Designing a nanobody against lumazine synthase

The target, a bacterial 6,7-dimethyl-8-ribityllumazine synthase: MTQIPNKSKVSTFDASGWKIGIVVAQFNSNITKQLLKNVLQRAKDYKINRSDIEVIHVAGSVEIPLLLQTMAKKGTYDALVALGCVVKGETAHFDYVCKYATEGILRVQLDHCMPIAFGVLMCDNFDQAESRTHLSGEHLDAVLHQAKATKSLK

The starting nanobody: QVQLQESGGGTVQPGGSLKLSCSAAPELDLGEYTMGWFRQAPGQEREFVAGIFSVDSATYYADSVKGRFTISRDNAMNAVYLQMNSVKAEDTAVYYCAAKENDTSSTDPSSFDYWGQGTQVTVSS

The predicted pose of the binder on its target:
């Protein structure tokens, strides 16, 4: 199958009172600022108050997991969002950065039972990254629905 | 060494208006920061007045000033403002501009990284 069905519209629900933590990598800031803007805009559709969203900036994608763990340990967030952008370079560092971030974020999510949106773009070049900035809204959709499902099982 | 500079303080009659300004050197782009105004009356702790987030410029206020004060920013002028309307005697204080690198809603002074030296506002008849 070479065509993805139109699924840009995910049902929202009333998430007023939910607290969201966002960790944003500063590396590739032109891209990550757009990721963040898209998440903040989409959160309005769930009625999440801007004052209940906390944004913390870190240097790069490898610094994301420790901040997420710190937030998860506070126990005050209903969901977390990781936003970053890693672009393939001339060295092997791309693979290590992606692996470090991916495994670190997954570990935090599972160890703390904290829903975390994986919004770290891992792209071949900047044009690809720019074309994918809209995905962060979909990542928010996924994590909020995951959090809702998780809450229903308690 | 980052310096925020407040201006516009002075004496104003009760019920009057005053506009405070906060600026910085060009190398500190205030549009990249969550900005806040704080105030401190003699013998009291520094208290939050108003804030404006960096990314979306959403604003938030202390209950004591809501509806009377308005925070705004002008990125072209690299400035942040506090419009004070319907001032009361209890608004008398030194007003501080502050900046933080994170877009959190905390109003605790310790969450702000950079501070100005303050400007005096005196409400008196």
């Amino acid at each position: 199958m070479t065509q993805i069905p139109n699924k840009s519209k995910v049902s929202t629900f009333d998430a007023s009172g939910w607290k969201i933590g966002i960790v944003v990598a500063q590396f590739n800031s032109n891209i990550t600022k757009q990721l963040l803007k898209n998440v903040l805009q989409r959160a309005k559709d769930y009625k999440i108050n801007r004052s209940d969203i906390e944004v913390i900036h870190v240097a790069g994608s490898v610094e994301i997991p420790l901040l997420l763990q710190t937030m998860a340990k506070k126990g005050t967030y209903d969901a977390l969002v990781a936003l970053g952008c890693v672009v393939k370079g001339e060295t092997a560092h791309f693979d290590y950065v992606c692996k470090y971030a991916t495994e670190g974020i997954l570990r935090v999510q599972l160890d703390h039972c904290m829903p975390i949106a994986f919004g770290v773009l891992m792209c071949d070049n900047f044009d690809q990254a720019e074309s994918r900035t809209h995905l962060s809204g979909e990542h928010l959709d996924a994590v909020l629905h995951q959090a809702k499902a998780t809450k229903s099982l308690k | 060494q980052v310096q925020l500079q407040e201006s516009g303080g002075g004496t104003v009659q009760p019920g009057g208006s005053l506009k405070l300004s906060c600026s910085a050197a060009p190398e500190l782009d205030l549009g990249e920061y969550t900005m806040g105004w704080f105030r401190q009356a003699p013998g009291q702790e520094r208290e939050f007045v108003a804030g404006i987030f960096s990314v979306d410029s959403a604003t938030y206020y202390a209950d004591s000033v809501k509806g009377r004060f308005t925070i705004s920013r002008d990125n072209a002028m690299n400035a942040v403002y506090l419009q004070m309307n319907s001032v009361k005697a209890e608004d008398t204080a030194v007003y501080y501009c502050a900046a933080k690198e994170n877009d959190t809603s905390s109003t605790d002074p310790s969450s702000f990284d950079y501070w100005g030296q303050g400007t005096q506002v005196t409400v008196s008849s």

The site spans helix residues Ser29, Lys33, Leu36, Lys37 and Leu40, a strand from Ile53 to His57, and loop residues Gln26 and Arg50. Numbering runs sequentially along each chain, without an antibody scheme. Every structure and change in binding here is computed, and none is measured. All mutations are in the nanobody and are made on the running best, initially the starting design.

1. Problem: Phenylalanine 53 to methionine and aspartate 56 to tyrosine alter two CDR2 residues touching target Arg50, the aspartate through a salt bridge. Do they compromise predicted binding? Solution: Yes, severely. No reliable complex emerges. Losing the charge pair is a plausible cause, though either mutation could be responsible.

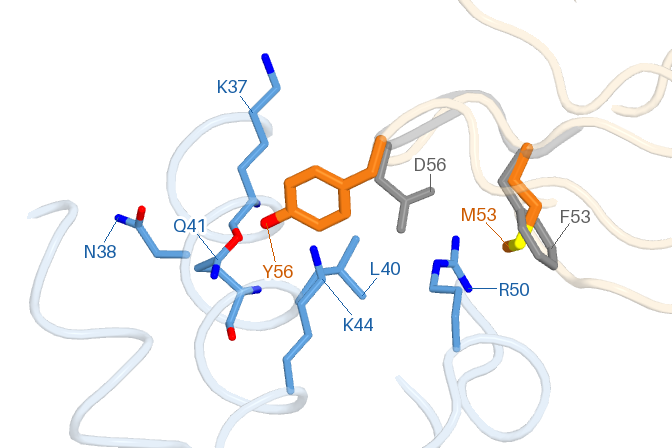
Aspartate 56 to tyrosine and phenylalanine 53 to methionine, overlaid on the earlier pose near target Lys44 and Arg50, with old side chains gray, new ones orange and target residues blue. Dashes in these pictures mark polar contacts in a single prediction; the description keeps to bonds found in a majority of the models.

2. Problem: Aspartate 56 to threonine joins two CDR3 mutations, asparagine 102 to serine and serine 105 to alanine. The old residues bond to target Arg50, the His57 backbone and the Ser51 backbone, respectively. Claim: predicted binding improves. Agree or disagree? Solution: Disagree; it is far worse. The placement becomes uncertain, perhaps because three polar links are disturbed together.

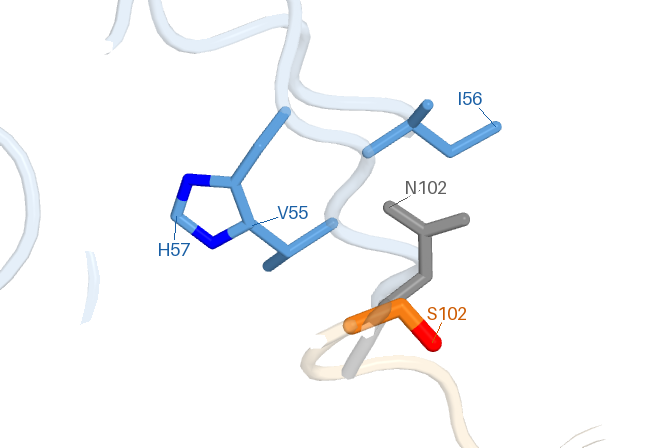
Asparagine 102 to serine, with target Val55, Ile56 and His57.

3. Problem: Phenylalanine 53 to tyrosine alters a contact with target Arg50, and valine 55 to isoleucine alters one with Leu36, Lys37 and Leu40. Is predicted binding left intact? Solution: Yes, essentially untouched. Tyrosine still meets Arg50, while isoleucine meets Lys33 and Leu36. Keeping the aromatic and aliphatic character probably explains the tolerance. The starting design stays.

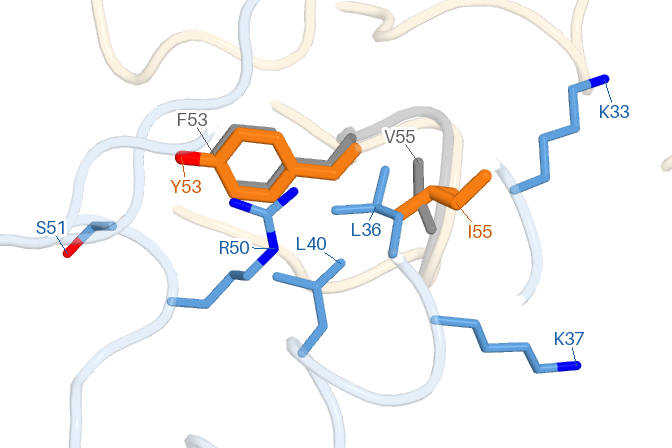
Valine 55 to isoleucine and phenylalanine 53 to tyrosine, with target Lys33, Leu36 and Arg50.

4. Problem: Tyrosine 33 to leucine and aspartate 108 to serine replace residues with no lasting target contact. Could you say whether the prediction is favourable? Solution: It is neutral, and neither is kept. The replacements also stay clear of the target, which probably explains the similar result.

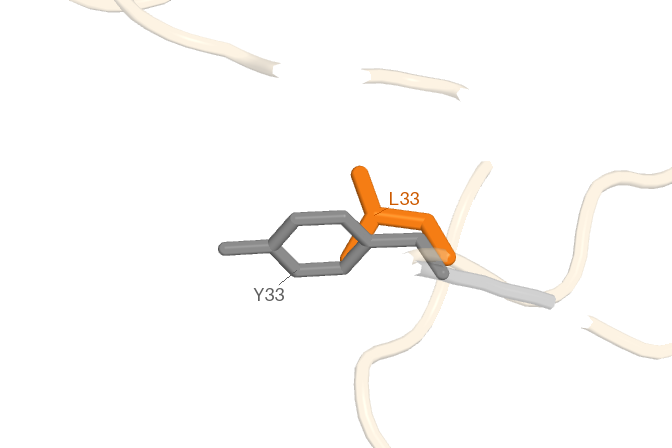
Tyrosine 33 to leucine, with no target residue close enough to draw.

5. Problem: Describe the change in predicted affinity from aspartate 103 to arginine and serine 105 to glycine. The aspartate pairs with target Arg50 and bonds backbone to backbone with target Val55; the serine bonds to Ser51. Solution: Predicted affinity falls sharply. The model finds no dependable arrangement. Arginine may repel Arg50, and glycine has no hydroxyl to offer.

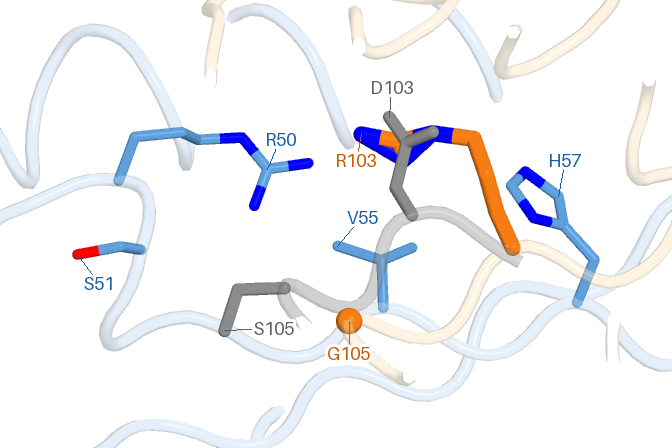
Aspartate 103 to arginine and serine 105 to glycine, with target Arg50, Ser51 and Val55.

6. Problem: Aspartate 56 to phenylalanine replaces a salt-bridge partner of target Arg50, and glutamate 101 to phenylalanine replaces a residue grazing His57. Do they compromise predicted binding? Solution: Yes, and the complex cannot be placed reliably. All three designs replacing Asp56 lose ground, suggesting its charge matters, although none changes it alone.

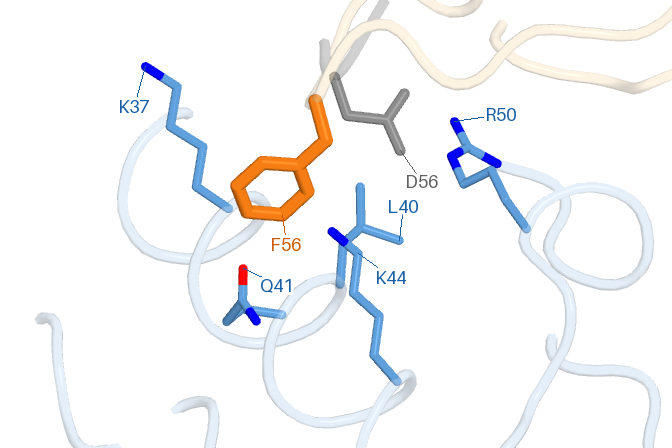
Aspartate 56 to phenylalanine, with target Leu40, Lys44 and Arg50.

7. Problem: Valine 55 to tryptophan alters the contact with target Leu36, Lys37 and Leu40, and serine 105 to threonine alters that with Ser51. Claim: this is a better predicted binder. Agree or disagree? Solution: Agree, by a wide margin; it becomes the running best. Tryptophan lies against Lys33, Leu36 and Leu40, threonine hydrogen-bonds to Glu54, and nanobody Ser54 gains a backbone bond to Arg50. Both helix packing and strand bonding may contribute.

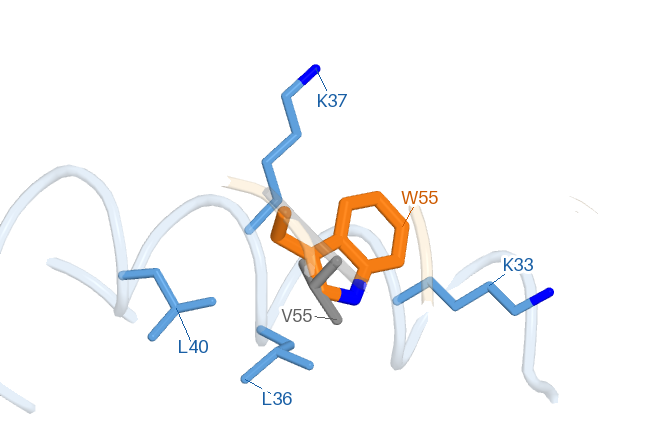
Valine 55 to tryptophan, with target Lys33, Leu36, Lys37 and Leu40.

8. Problem: Serine 54 to alanine and threonine 105 to leucine replace residues hydrogen-bonded to target Arg50 and Glu54, respectively. Is predicted binding left intact? Solution: No, it is badly impaired. No trustworthy pose results, possibly because neither new side chain can hydrogen-bond.

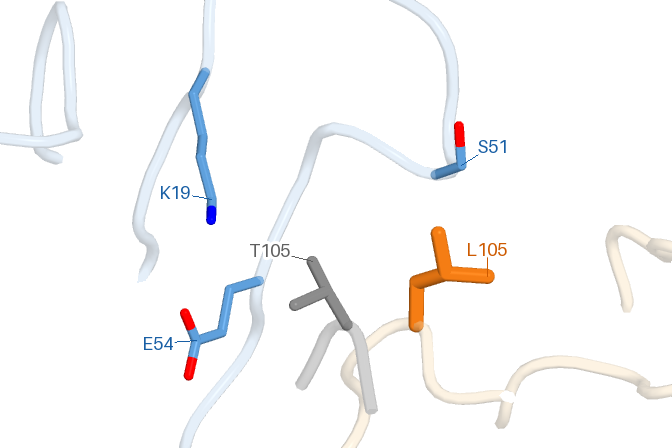
Threonine 105 to leucine, with target Lys19, Ser51 and Glu54.

9. Problem: Serine 54 to glycine changes a residue bonded to target Arg50, and threonine 104 to aspartate changes one just brushing Glu54 and Ile56. Is the pair predicted to be favourable? Solution: No, strongly unfavourable. The placement is uncertain, so there are no contacts to explain the loss.

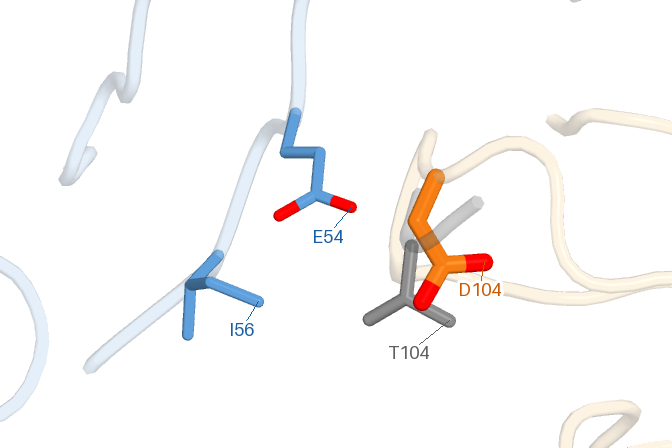
Threonine 104 to aspartate, overlaid on the earlier pose beside target Glu54 and Ile56.

10. Problem: Describe the change in predicted affinity from tryptophan 55 to valine and asparagine 102 to phenylalanine. The tryptophan covers target Lys33, Leu36 and Leu40; the asparagine touches Ile56 and bonds to the His57 backbone. Solution: Predicted affinity falls. Valine reaches only Leu36, phenylalanine keeps Ile56 without the hydrogen bond, and nanobody Glu32 loses its salt bridge to Lys33. A looser hold on the helix in this pose may be responsible.

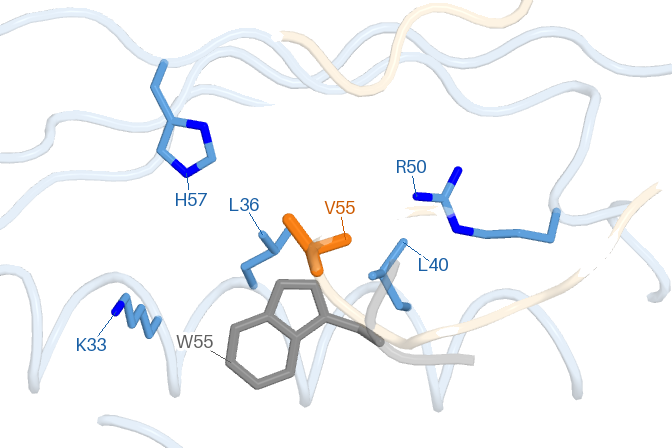
Tryptophan 55 to valine, with target Lys33, Leu36 and Leu40.

11. Problem: Phenylalanine 53 to glutamine alters contacts with target Arg50 and Ser51, and tryptophan 55 to tyrosine alters those with Lys33, Leu36 and Leu40. Do they compromise predicted binding? Solution: Yes, greatly. Glutamine retains only Arg50, and tyrosine trades Lys33 for Lys37. These modest shifts hardly explain the drop, though losing the ring at 53 may matter.

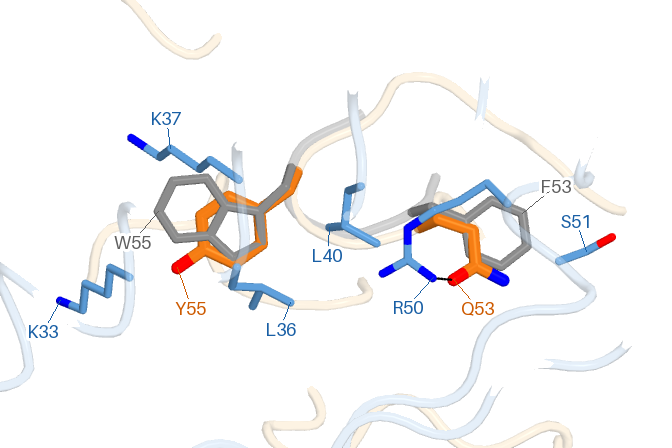
Tryptophan 55 to tyrosine and phenylalanine 53 to glutamine, with target Leu36, Lys37 and Arg50.

12. Problem: Serine 54 to glycine, tryptophan 55 to valine and threonine 104 to aspartate come together. The old residues respectively bond to target Arg50, cover Lys33, Leu36 and Leu40, and skim Glu54 and Ile56. Claim: predicted binding improves. Agree or disagree? Solution: Agree, and all three are carried forward. The nanobody shifts, with glycine just reaching Lys33 and valine contacting Lys33, Leu36, Lys37 and Leu40. Aspartate touches Ile56 and hydrogen-bonds to the His57 side chain and backbone, while Thr105 bonds to the backbone of target Val55. Only position 55 differs from design 9, so valine makes the difference here, perhaps by allowing a pose that bulky tryptophan obstructs.

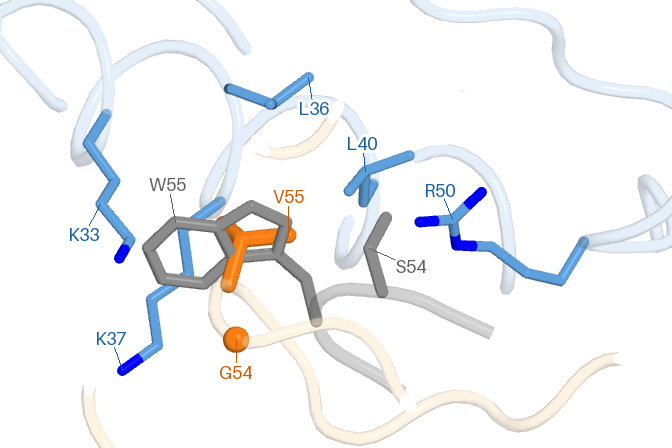
Tryptophan 55 to valine and serine 54 to glycine, with target Lys33, Leu36, Leu40 and Arg50.

13. Problem: Alanine 58 to serine, aspartate 104 to glycine and threonine 105 to leucine replace residues that respectively touch target Arg50, bond to His57 and bond to target Val55. Is predicted binding left intact? Solution: No, it suffers heavily. The pose moves: serine keeps Arg50, glycine grazes Ile53 and leucine meets Ser51. The lost strand hydrogen bonds probably outweigh a regained salt bridge between nanobody Asp103 and Arg50.

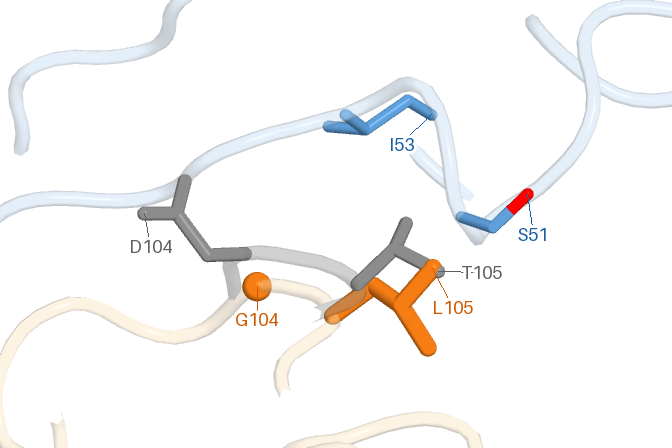
Aspartate 104 to glycine and threonine 105 to leucine near target Ser51 and Ile53, with the old binder overlaid on the new pose.

14. Problem: Phenylalanine 53 to asparagine replaces the ring against target Arg50, and aspartate 104 to serine shortens the residue engaging Ile56 and His57. Could you say whether the prediction is favourable? Solution: It is very unfavourable, with no credible complex. Serine may be too short to hold His57, and asparagine offers Arg50 less surface.

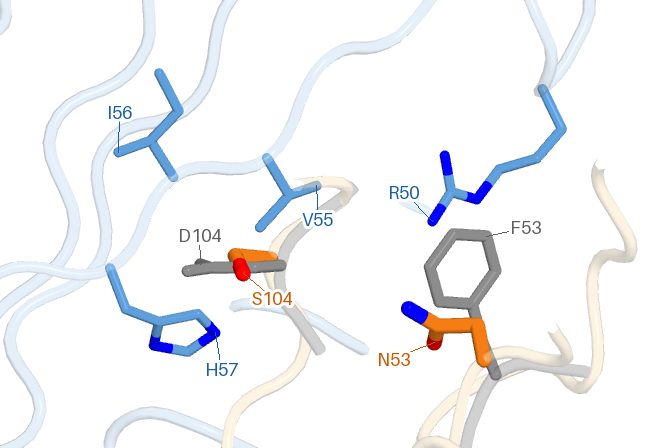
Aspartate 104 to serine and phenylalanine 53 to asparagine, with target Arg50, Ile56 and His57.

15. Problem: Describe the change in predicted affinity from glutamate 101 to lysine and asparagine 102 to phenylalanine. The glutamate has no stable contact, and the asparagine rests against target His57. Solution: Predicted affinity rises, giving a new running best. Phenylalanine spans Gln26 and His57, while lysine makes no lasting contact. Unlike in design 10, the ring replaces no hydrogen bond to the target, so it may simply add packing, though a contribution from lysine cannot be excluded.

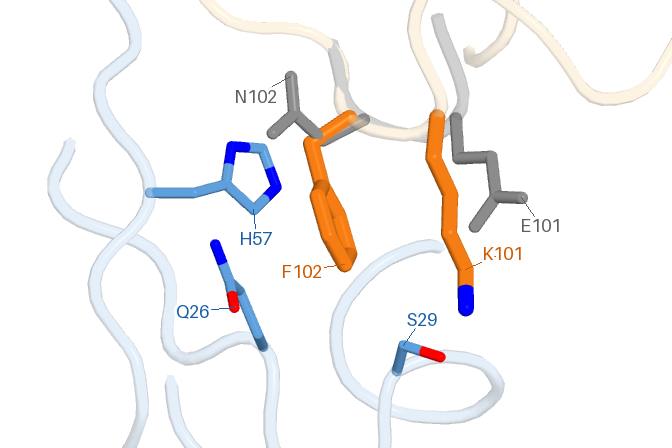
Asparagine 102 to phenylalanine and glutamate 101 to lysine, with target Gln26, Ser29 and His57.

16. Problem: Threonine 34 to asparagine changes a residue without stable target contact. It accompanies phenylalanine 53 to glycine, at target Arg50, and aspartate 104 to serine, at Ile56 and His57. Do they compromise predicted binding? Solution: Yes, severely. The model cannot settle on a pose. As in design 14, losing both the ring and the carboxylate is the likely cause.

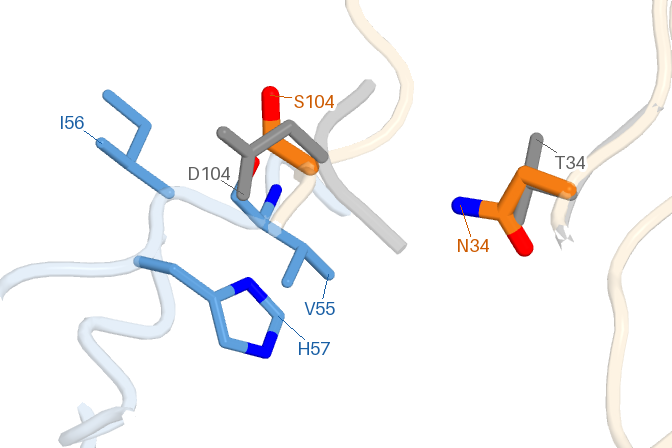
Aspartate 104 to serine and threonine 34 to asparagine, overlaid on the earlier pose with target Val55, Ile56 and His57.

Design 15 is the best overall, with a confidently modelled interface and far better predicted binding than the start. It carries serine 54 to glycine, glutamate 101 to lysine, asparagine 102 to phenylalanine, threonine 104 to aspartate and serine 105 to threonine.

Its sequence: QVQLQESGGGTVQPGGSLKLSCSAAPELDLGEYTMGWFRQAPGQEREFVAGIFGVDSATYYADSVKGRFTISRDNAMNAVYLQMNSVKAEDTAVYYCAAKKFDDTSTDPSSFDYWGQGTQVTVSS

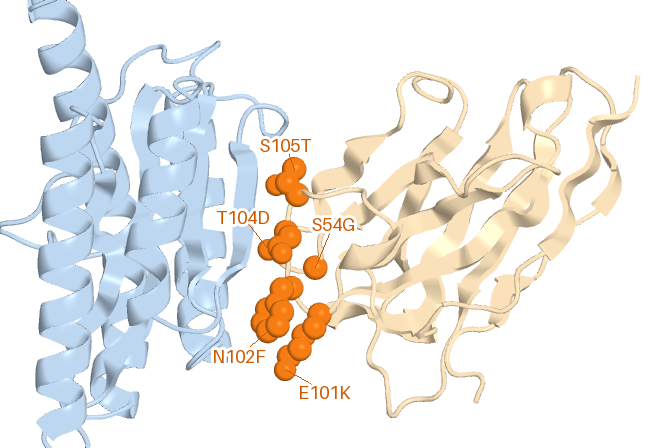
The final complex, with the target pale blue, the nanobody pale orange and side chains that differ from the start as orange spheres.

The predictions favour a nanobody that holds the target's helix, loop and strand together. At the helix, they favour Glu32 pairing with target Lys33 and a hydrophobic residue at 55 against Leu36 and Leu40, with compact valine preferred once Gly54 and Asp104 are present. Around target Arg50, they favour an aromatic ring at 53 and a negative charge at 56. Along the strand, they favour Asp104 bonding to target His57, Thr105 bonding to the backbone of target Val55, and Phe102 lying against Gln26 and His57.

The changes to avoid appear to be removing the ring at 53 or the charge at 56, placing arginine at 103, shrinking Asp104, and putting a side chain without a hydroxyl at 105. Each was tried only alongside other mutations, so these are inferences, and a residue that suits one pose may not suit another.